How can a small protein grip a surface where oily side chains lie right beside charged ones? Covering the oily groups is favorable, but any polar group that loses its water needs a new partner. This site on an Rrf2 family transcriptional regulator from Actinomycetota poses that problem, mixing aromatic, aliphatic and charged residues across helices and loops.

Target sequence: MRMSAKAEYAVRAMIQLATVPDGTLVKTDDLAQAQGIPPQFLVDILTNLRTDRLVRSHRGREGGYELARPGKDISIADVLRCIDGPLASVRDIGLGDLPYSGPTAALTDVWRALRASMRSVLEETTLADVATGSLPKHVAQLADDYRKQESQRHGTARTGD

The starting design is a helical minibinder of 64 residues: SREEFILDAFEYMLEFVKEKVKEMDPEEKKEFVKKMREEIKEWLKQQGDEYEEERLKLFDSLFQ

This is the structural model for those sequences.
Amino acid sequence: MRMSAKAEYAVRAMIQLATVPDGTLVKTDDLAQAQGIPPQFLVDILTNLRTDRLVRSHRGREGGYELARPGKDISIADVLRCIDGPLASVRDIGLGDLPYSGPTAALTDVWRALRASMRSVLEETTLADVATGSLPKHVAQLADDYRKQESQRHGTARTGD
Amino acid sequence: SREEFILDAFEYMLEFVKEKVKEMDPEEKKEFVKKMREEIKEWLKQQGDEYEEERLKLFDSLFQ
Repeated sequence: MRMSAKAEYAVRAMIQLATVPDGTLVKTDDLAQAQGIPPQFLVDILTNLRTDRLVRSHRGREGGYELARPGKDISIADVLRCIDGPLASVRDIGLGDLPYSGPTAALTDVWRALRASMRSVLEETTLADVATGSLPKHVAQLADDYRKQESQRHGTARTGD
Repeated sequence: SREEFILDAFEYMLEFVKEKVKEMDPEEKKEFVKKMREEIKEWLKQQGDEYEEERLKLFDSLFQ
């Protein structure tokens, strides 16, 4: 299950907008430079976000973009839904077309539980949470648990991802 | 992975260019494609992508 690169750039741009005071406009070129993406592609992303009322744009020499509402009121899930559509449909394994029966009937509920867990993290984490580094307690706990497990299984990770 | 991100982003960029050129006349298309090629090339360099030349060849084959 993977977030698209377009959605990742959208989330990065939205978090960057959440780091500035309300009412501060950020120019597209500054956002694009900070994200390391060509401006034309960021304009496309920002247009989608504006259409979904996640950002507002202001024209003119002193124009730019701002969040349409406070970063504490916009979740990561809100941004992902705007770009990639409903979270249940994003990057599934492709087993959703096959009916489950007999011994495999319970897999339907396994997939439901997986999607519910993903939604819980993404719906409850706001742009402001990320911008301040103050994640919801259950999200921080999950991340910490994962980090501990990775250290035990892999030792020291030297090559990054 | 980083490689998967670069590929997915590159595919998004290709689709964006493909959609934009649908309504352009040949001269507009030529100028736009040239501009996008340079921007994508710079982006690929910034990513440190080891398949830069192959990706640019694919771009060229789609948008001559």

Every structure and binding outcome described here is computed, and none is measured. Each variant carries swaps in the parent sequence, meaning the best design so far, and a swap always names a binder position.

What happens with K35T and M36Y in the binder's second helix? Lys35 only grazes target Gln40, while Met36 rests against it.

Result: The variant is a far poorer predicted binder. It has no reliable docked position, so contacts cannot explain the loss. A rigid tyrosine may fit badly where flexible methionine sits, and threonine may weaken the helix.

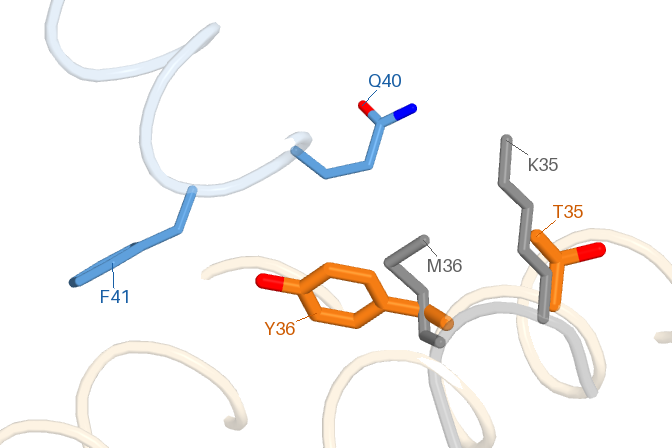
M36Y and K35T beside target Gln40 and Phe41, with old side chains gray, new ones orange and target residues blue. Dashes in these pictures mark polar contacts in a single prediction; some don't hold up in repeat predictions, and the text doesn't count them.

How does the design fare with Y12M and E39M? Tyr12, in the first helix, touches target Lys6, Phe41 and Ile45, and hydrogen-bonds to target Asp44 and the Phe41 backbone. Glu39, in the second, lies against target Pro38.

Result: Predicted binding is far poorer. Met12 touches target Lys6 and Tyr9, Met39 reaches target Pro38 and Gln40, and binder Met13 picks up target Ile37. Methionine has no hydroxyl, and the new packing probably cannot repay tyrosine's lost hydrogen bonds.

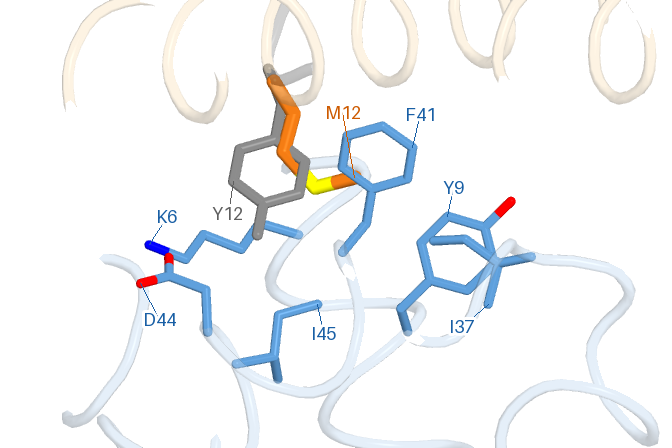
Y12M among target Lys6, Tyr9, Phe41, Asp44 and Ile45.

What follows from R2V and Q46E? Binder Arg2, in the first helix, has no lasting target contact, and Gln46, in the second, leans on target Gly36.

Result: Predicted binding is about the same, and the parent sequence stays. Val2 also finds no partner, Glu46 only brushes target Gly36, and binder Met36 gains target Phe41. Neither swapped position seems to contribute much.

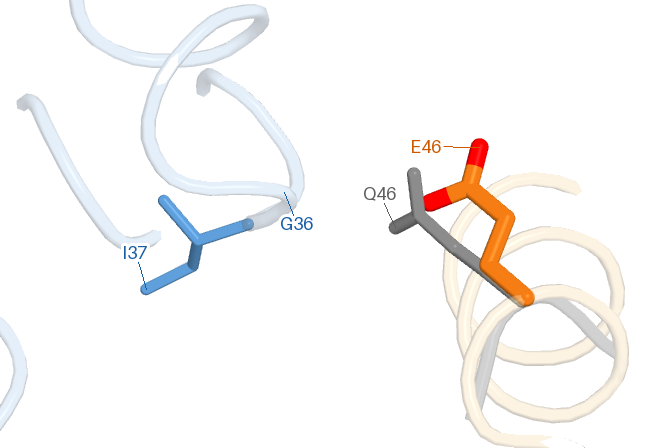
Q46E near target Gly36 and Ile37.

What do E4A and F5D do early in the first helix? Glu4 forms a salt bridge with target Arg2, and Phe5 covers target Ala5, Glu8 and Tyr9.

Result: They give a far poorer predicted binder, which cannot be placed reliably on the target. Alanine cannot form the salt bridge, and aspartate would put a negative charge near target Glu8, so either swap could be responsible.

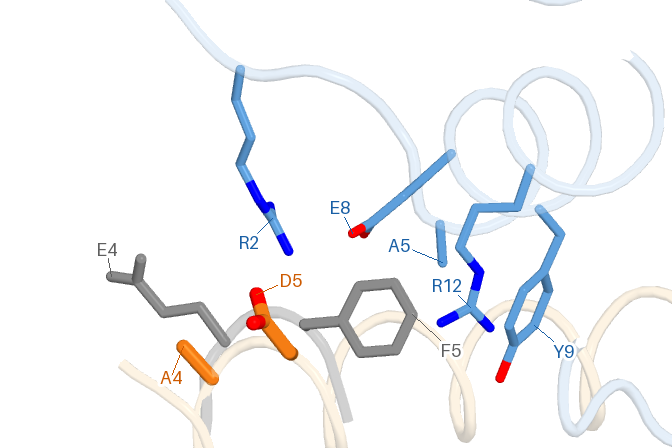
F5D and E4A with target Arg2, Ala5, Glu8 and Tyr9.

What about F5E with M13Y, both in the first helix? Phe5 lies over target Ala5, Glu8 and Tyr9, and Met13 meets target Pro38 and Phe41.

Result: This is a far poorer predicted binder, with no trustworthy bound arrangement. Glutamate probably suits the ring's place badly, though tyrosine might also crowd position 13.

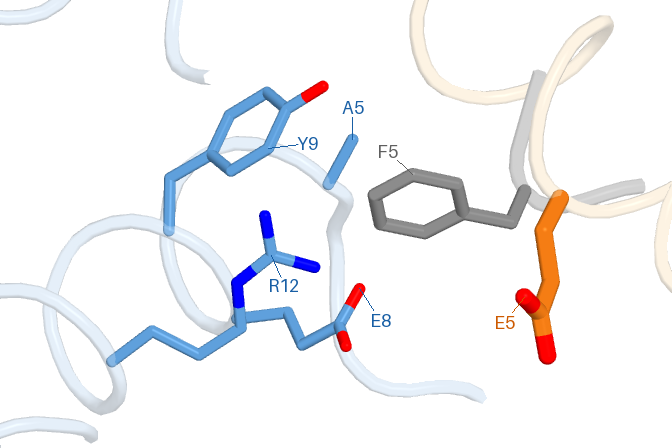
F5E facing target Ala5, Glu8, Tyr9 and Arg12.

How do M13H and K35Q compare with the parent sequence? Met13 sits against target Pro38 and Phe41, and Lys35 skims target Gln40.

Result: The variant is a poorer predicted binder. His13 hydrogen-bonds to target Tyr9 and touches both it and Phe41, while Gln35 still skims target Gln40. Binder Tyr12 and Met36 gain contacts, but Phe5 loses target Tyr9, and binder Asp8 loses its packing and backbone hydrogen bond with target Ala5. The polar ring may shift the first helix, making one bond at its neighbors' expense.

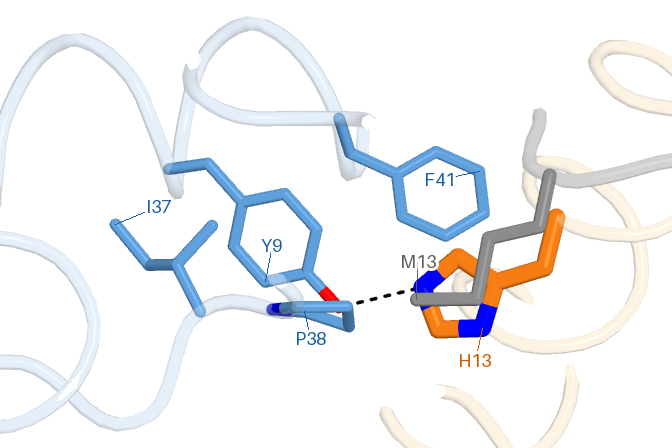
M13H amid target Tyr9, Ile37, Pro38 and Phe41.

What if F5I and F16L make two rings of the first helix aliphatic? Phe5 contacts target Ala5, Glu8 and Tyr9, and Phe16 contacts target Gln40, Phe41 and Asp44.

Result: A far poorer predicted binder emerges, and its placement is uncertain. Both replacements are hydrophobic, which suggests that size or flatness matters at one or both positions.

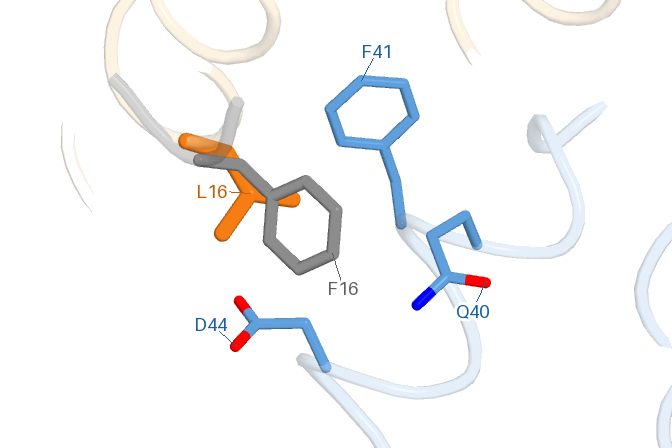
F16L beside target Gln40, Phe41 and Asp44.

Where do Y12K and Q47Y lead? Tyr12 nestles among target Lys6, Phe41 and Ile45, bonding to target Asp44 and the Phe41 backbone. Gln47, in the second helix, lightly touches target Tyr9 and Gly36.

Result: Predicted binding is far poorer, and no dependable complex appears. Lysine might pair with target Asp44, but it removes the ring and brings positive charge near target Lys6, a plausible cost. The effect of Tyr47 cannot be separated.

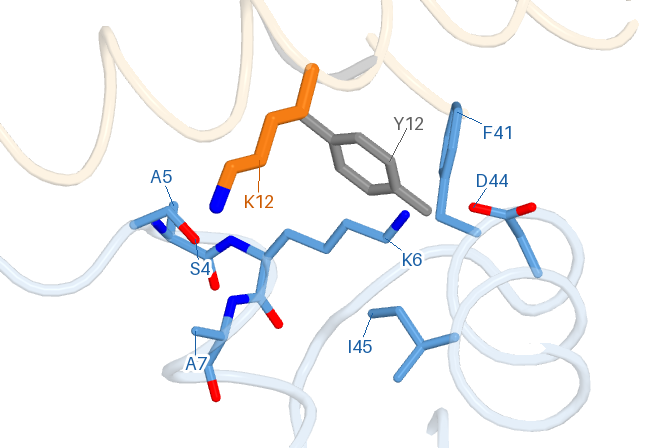
Y12K, with the variant laid onto the earlier design's pose, near target Lys6, Phe41, Asp44 and Ile45.

What comes of E19R and E39S? Glu19, in the first helix, has no regular target partner, and Glu39 lies against target Pro38.

Result: The variant is a better predicted binder and becomes the parent sequence, carrying both swaps forward. Arg19 forms a salt bridge with target Asp44, although it also approaches the like charge of target Lys6. Ser39 keeps target Pro38, and binder Met36 gains target Phe41. The new charge pair is a likely help, but so may be the smaller, neutral residue at 39.

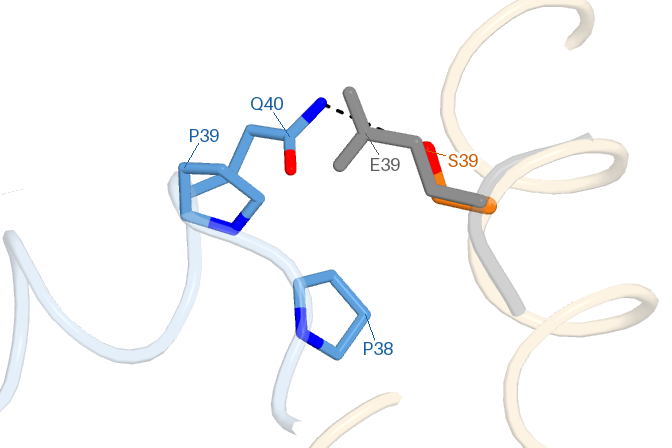
E39S next to target Pro38, Pro39 and Gln40.

How does this parent sequence respond to M13Q and F16L? Here Met13 touches target Phe41, and Phe16 spans target Gln40, Phe41 and Asp44.

Result: The swaps make a far poorer predicted binder. Gln13 touches target Pro38 and Phe41, while Leu16 keeps target Gln40 and Asp44 but misses Phe41. Binder Tyr12 gains a hydrogen bond to target Lys6, yet loses target Ile45 and its bond to the Phe41 backbone. Thinner hydrophobic cover around target Phe41 may unsettle this whole cluster.

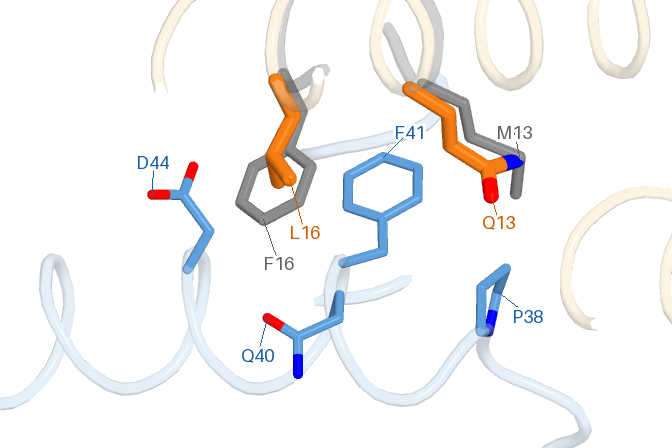
F16L and M13Q with target Pro38, Gln40, Phe41 and Asp44.

What is the effect of F5M and K35N? Phe5 rests on target Ala5, Glu8 and Tyr9, and Lys35 just reaches target Gln40.

Result: The variant is a far poorer predicted binder. Met5 retains only target Ala5, Asn35 has no stable contact, and binder Glu4 loses its salt bridge to target Arg2. A flexible chain apparently cannot reproduce the ring's broad face.

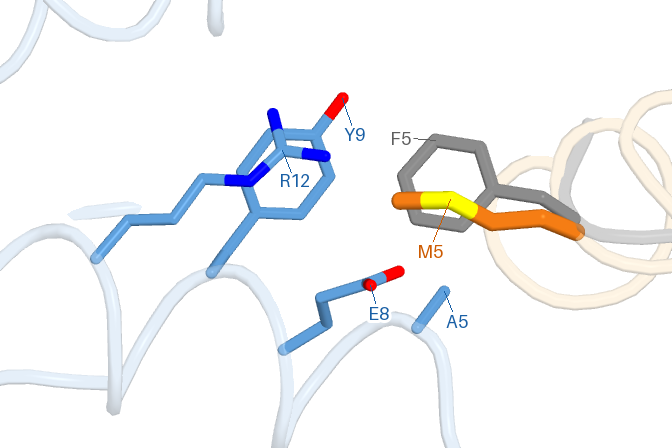
F5M opposite target Ala5, Glu8, Tyr9 and Arg12.

What happens when D8S accompanies Y12M? Asp8, in the first helix, touches target Ala5 and hydrogen-bonds to its backbone. Tyr12 engages target Lys6, Phe41, Asp44 and Ile45.

Result: Predicted binding is poorer. Ser8 preserves both interactions with target Ala5, whereas Met12 touches only target Lys6 and Tyr9. The missing tyrosine hydrogen bonds are again a likely cost, though the swaps are not tested apart.

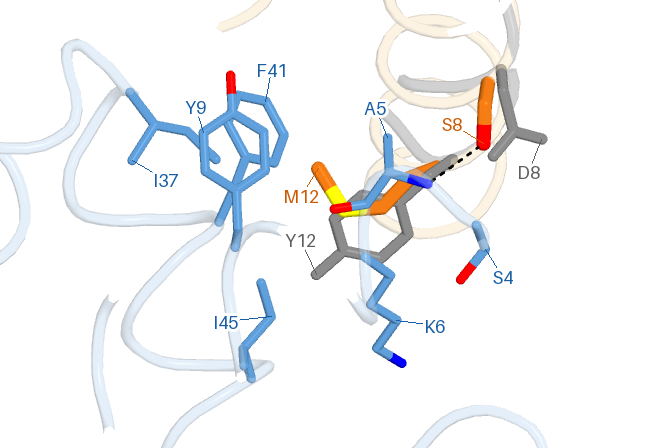
Y12M and D8S near target Ala5, Lys6, Tyr9 and Phe41.

How do E4L and F5H fare? Glu4 pairs with target Arg2, and Phe5 lies across target Ala5, Glu8 and Tyr9.

Result: Together they yield a far poorer predicted binder. Leu4 has no lasting contact, His5 touches target Ala5 and hydrogen-bonds to target Glu8, and binder Met36 loses target Phe41. The new bond probably cannot replace the salt bridge and the packing against target Tyr9.

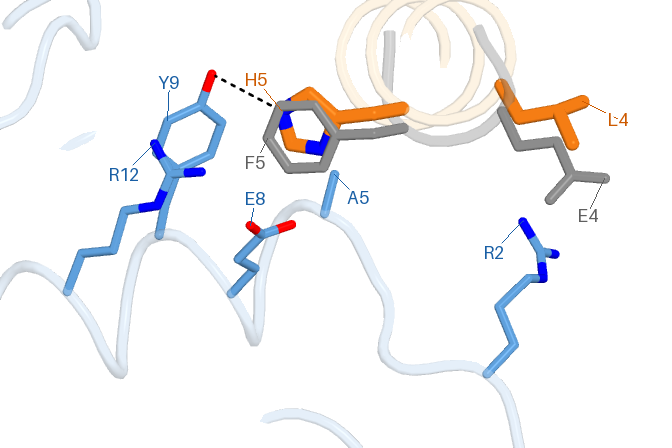
F5H and E4L beside target Arg2, Ala5, Glu8 and Tyr9.

What about F5T with S39D? Phe5 covers target Ala5, Glu8 and Tyr9, and Ser39 sits against target Pro38.

Result: This is a far poorer predicted binder. Asp39 still meets target Pro38, but Thr5 makes no consistent contact, and the bridge from binder Glu4 to target Arg2 disappears. Threonine is probably too small to hold this end of the helix against the target.

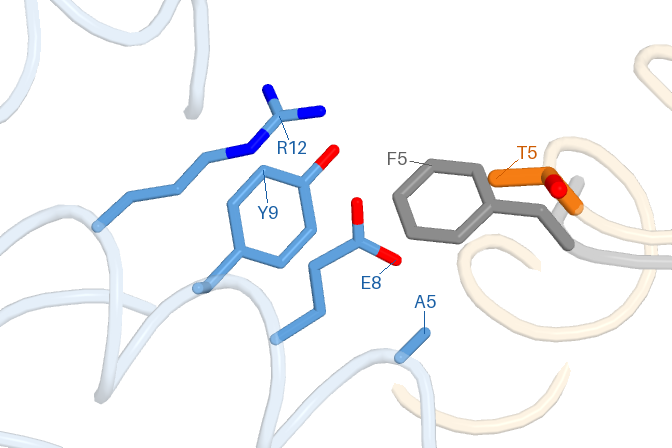
F5T with target Ala5, Glu8, Tyr9 and Arg12.

What do A9F and S39T do? Ala9, in the first helix, only brushes target Ala5 and Tyr9, and Ser39 touches target Pro38.

Result: The variant is a better predicted binder, and both swaps pass into the parent sequence. Phe9 reaches target Ala5, Lys6, Tyr9, Pro38 and Phe41. Thr39 touches target Pro38 and Gln40 and hydrogen-bonds to the latter. Binder Tyr12 loses target Ile45, Phe16 loses target Gln40, and Arg19 is no longer close to target Lys6. The ring plausibly fills a hollow between the site's two segments, though this variant alone cannot divide the credit.

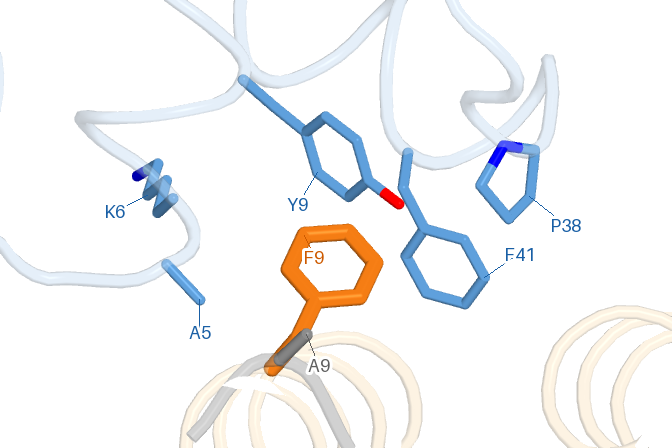
A9F among target Ala5, Lys6, Tyr9, Pro38 and Phe41.

What follows from T39S and L58Y? Thr39 contacts target Pro38 and Gln40, while Leu58, in the third helix, has no regular target contact.

Result: Predicted binding is essentially unchanged, so the parent sequence stays. Ser39 keeps the hydrogen bond to target Gln40 without the packing, Tyr58 finds no partner, and binder Gln46 bonds to the backbone of target Gly36. Threonine's methyl group seems dispensable, which suggests that Phe9 supplies most of the preceding gain.

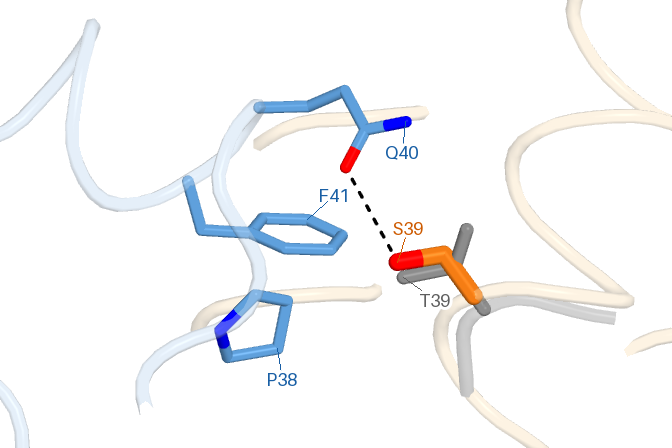
T39S near target Pro38, Gln40 and Phe41.

How does the design respond to E23G and D25S? Glu23, late in the first helix, and Asp25, in the following loop, make no persistent target contact.

Result: The variant is a comparable predicted binder, and neither swap is kept. Gly23 and Ser25 also stay clear of the target, which probably explains the indifference.

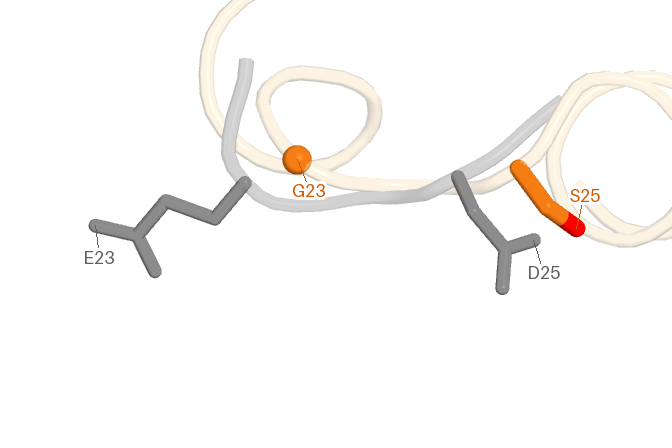
E23G and D25S, with no target residue close enough to draw.

The best design overall carries A9F, E19R and E39T, the last reached by way of serine. It is a far better predicted binder than the starting design, and its interface is modelled with confidence.

Final sequence: SREEFILDFFEYMLEFVKRKVKEMDPEEKKEFVKKMRETIKEWLKQQGDEYEEERLKLFDSLFQ

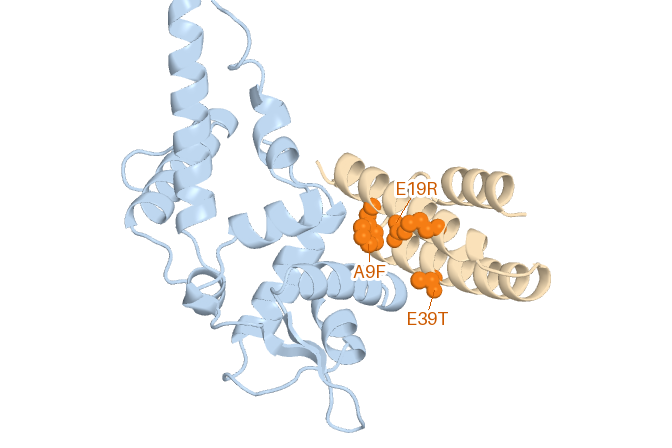
The whole final complex, with the target pale blue, the binder pale orange and side chains that differ from the start as orange spheres.

What does this target want from a binder? The predictions favor a row of aromatic side chains along the first helix. Phe5 covers target Ala5, Glu8 and Tyr9, and Phe9 reaches from that patch to target Pro38 and Phe41. Tyr12 combines packing with hydrogen bonds to target Asp44 and the Phe41 backbone, while Phe16 and the flexible, hydrophobic Met13 close around target Phe41. From the second helix, Met36 rests on target Gln40, and Trp43, which is never varied, touches target Pro38 and hydrogen-bonds to target Tyr9.

Around this core, the predictions favor matched polar groups: arginine at 19 opposite target Asp44, and threonine or serine at 39 beside target Gln40. At binder position 8, either aspartate or serine can bond to the backbone of target Ala5. Binder positions 2, 23, 25, 46 and 58 tolerate the swaps tried.

Because the swaps come in pairs, the warnings are firmest where they recur. Predicted binding falls in every variant that replaces binder Phe5, Tyr12, Met13 or Phe16. The predictions therefore argue against adding charge or polarity at those positions, and against trading their rings for smaller side chains, even hydrophobic ones.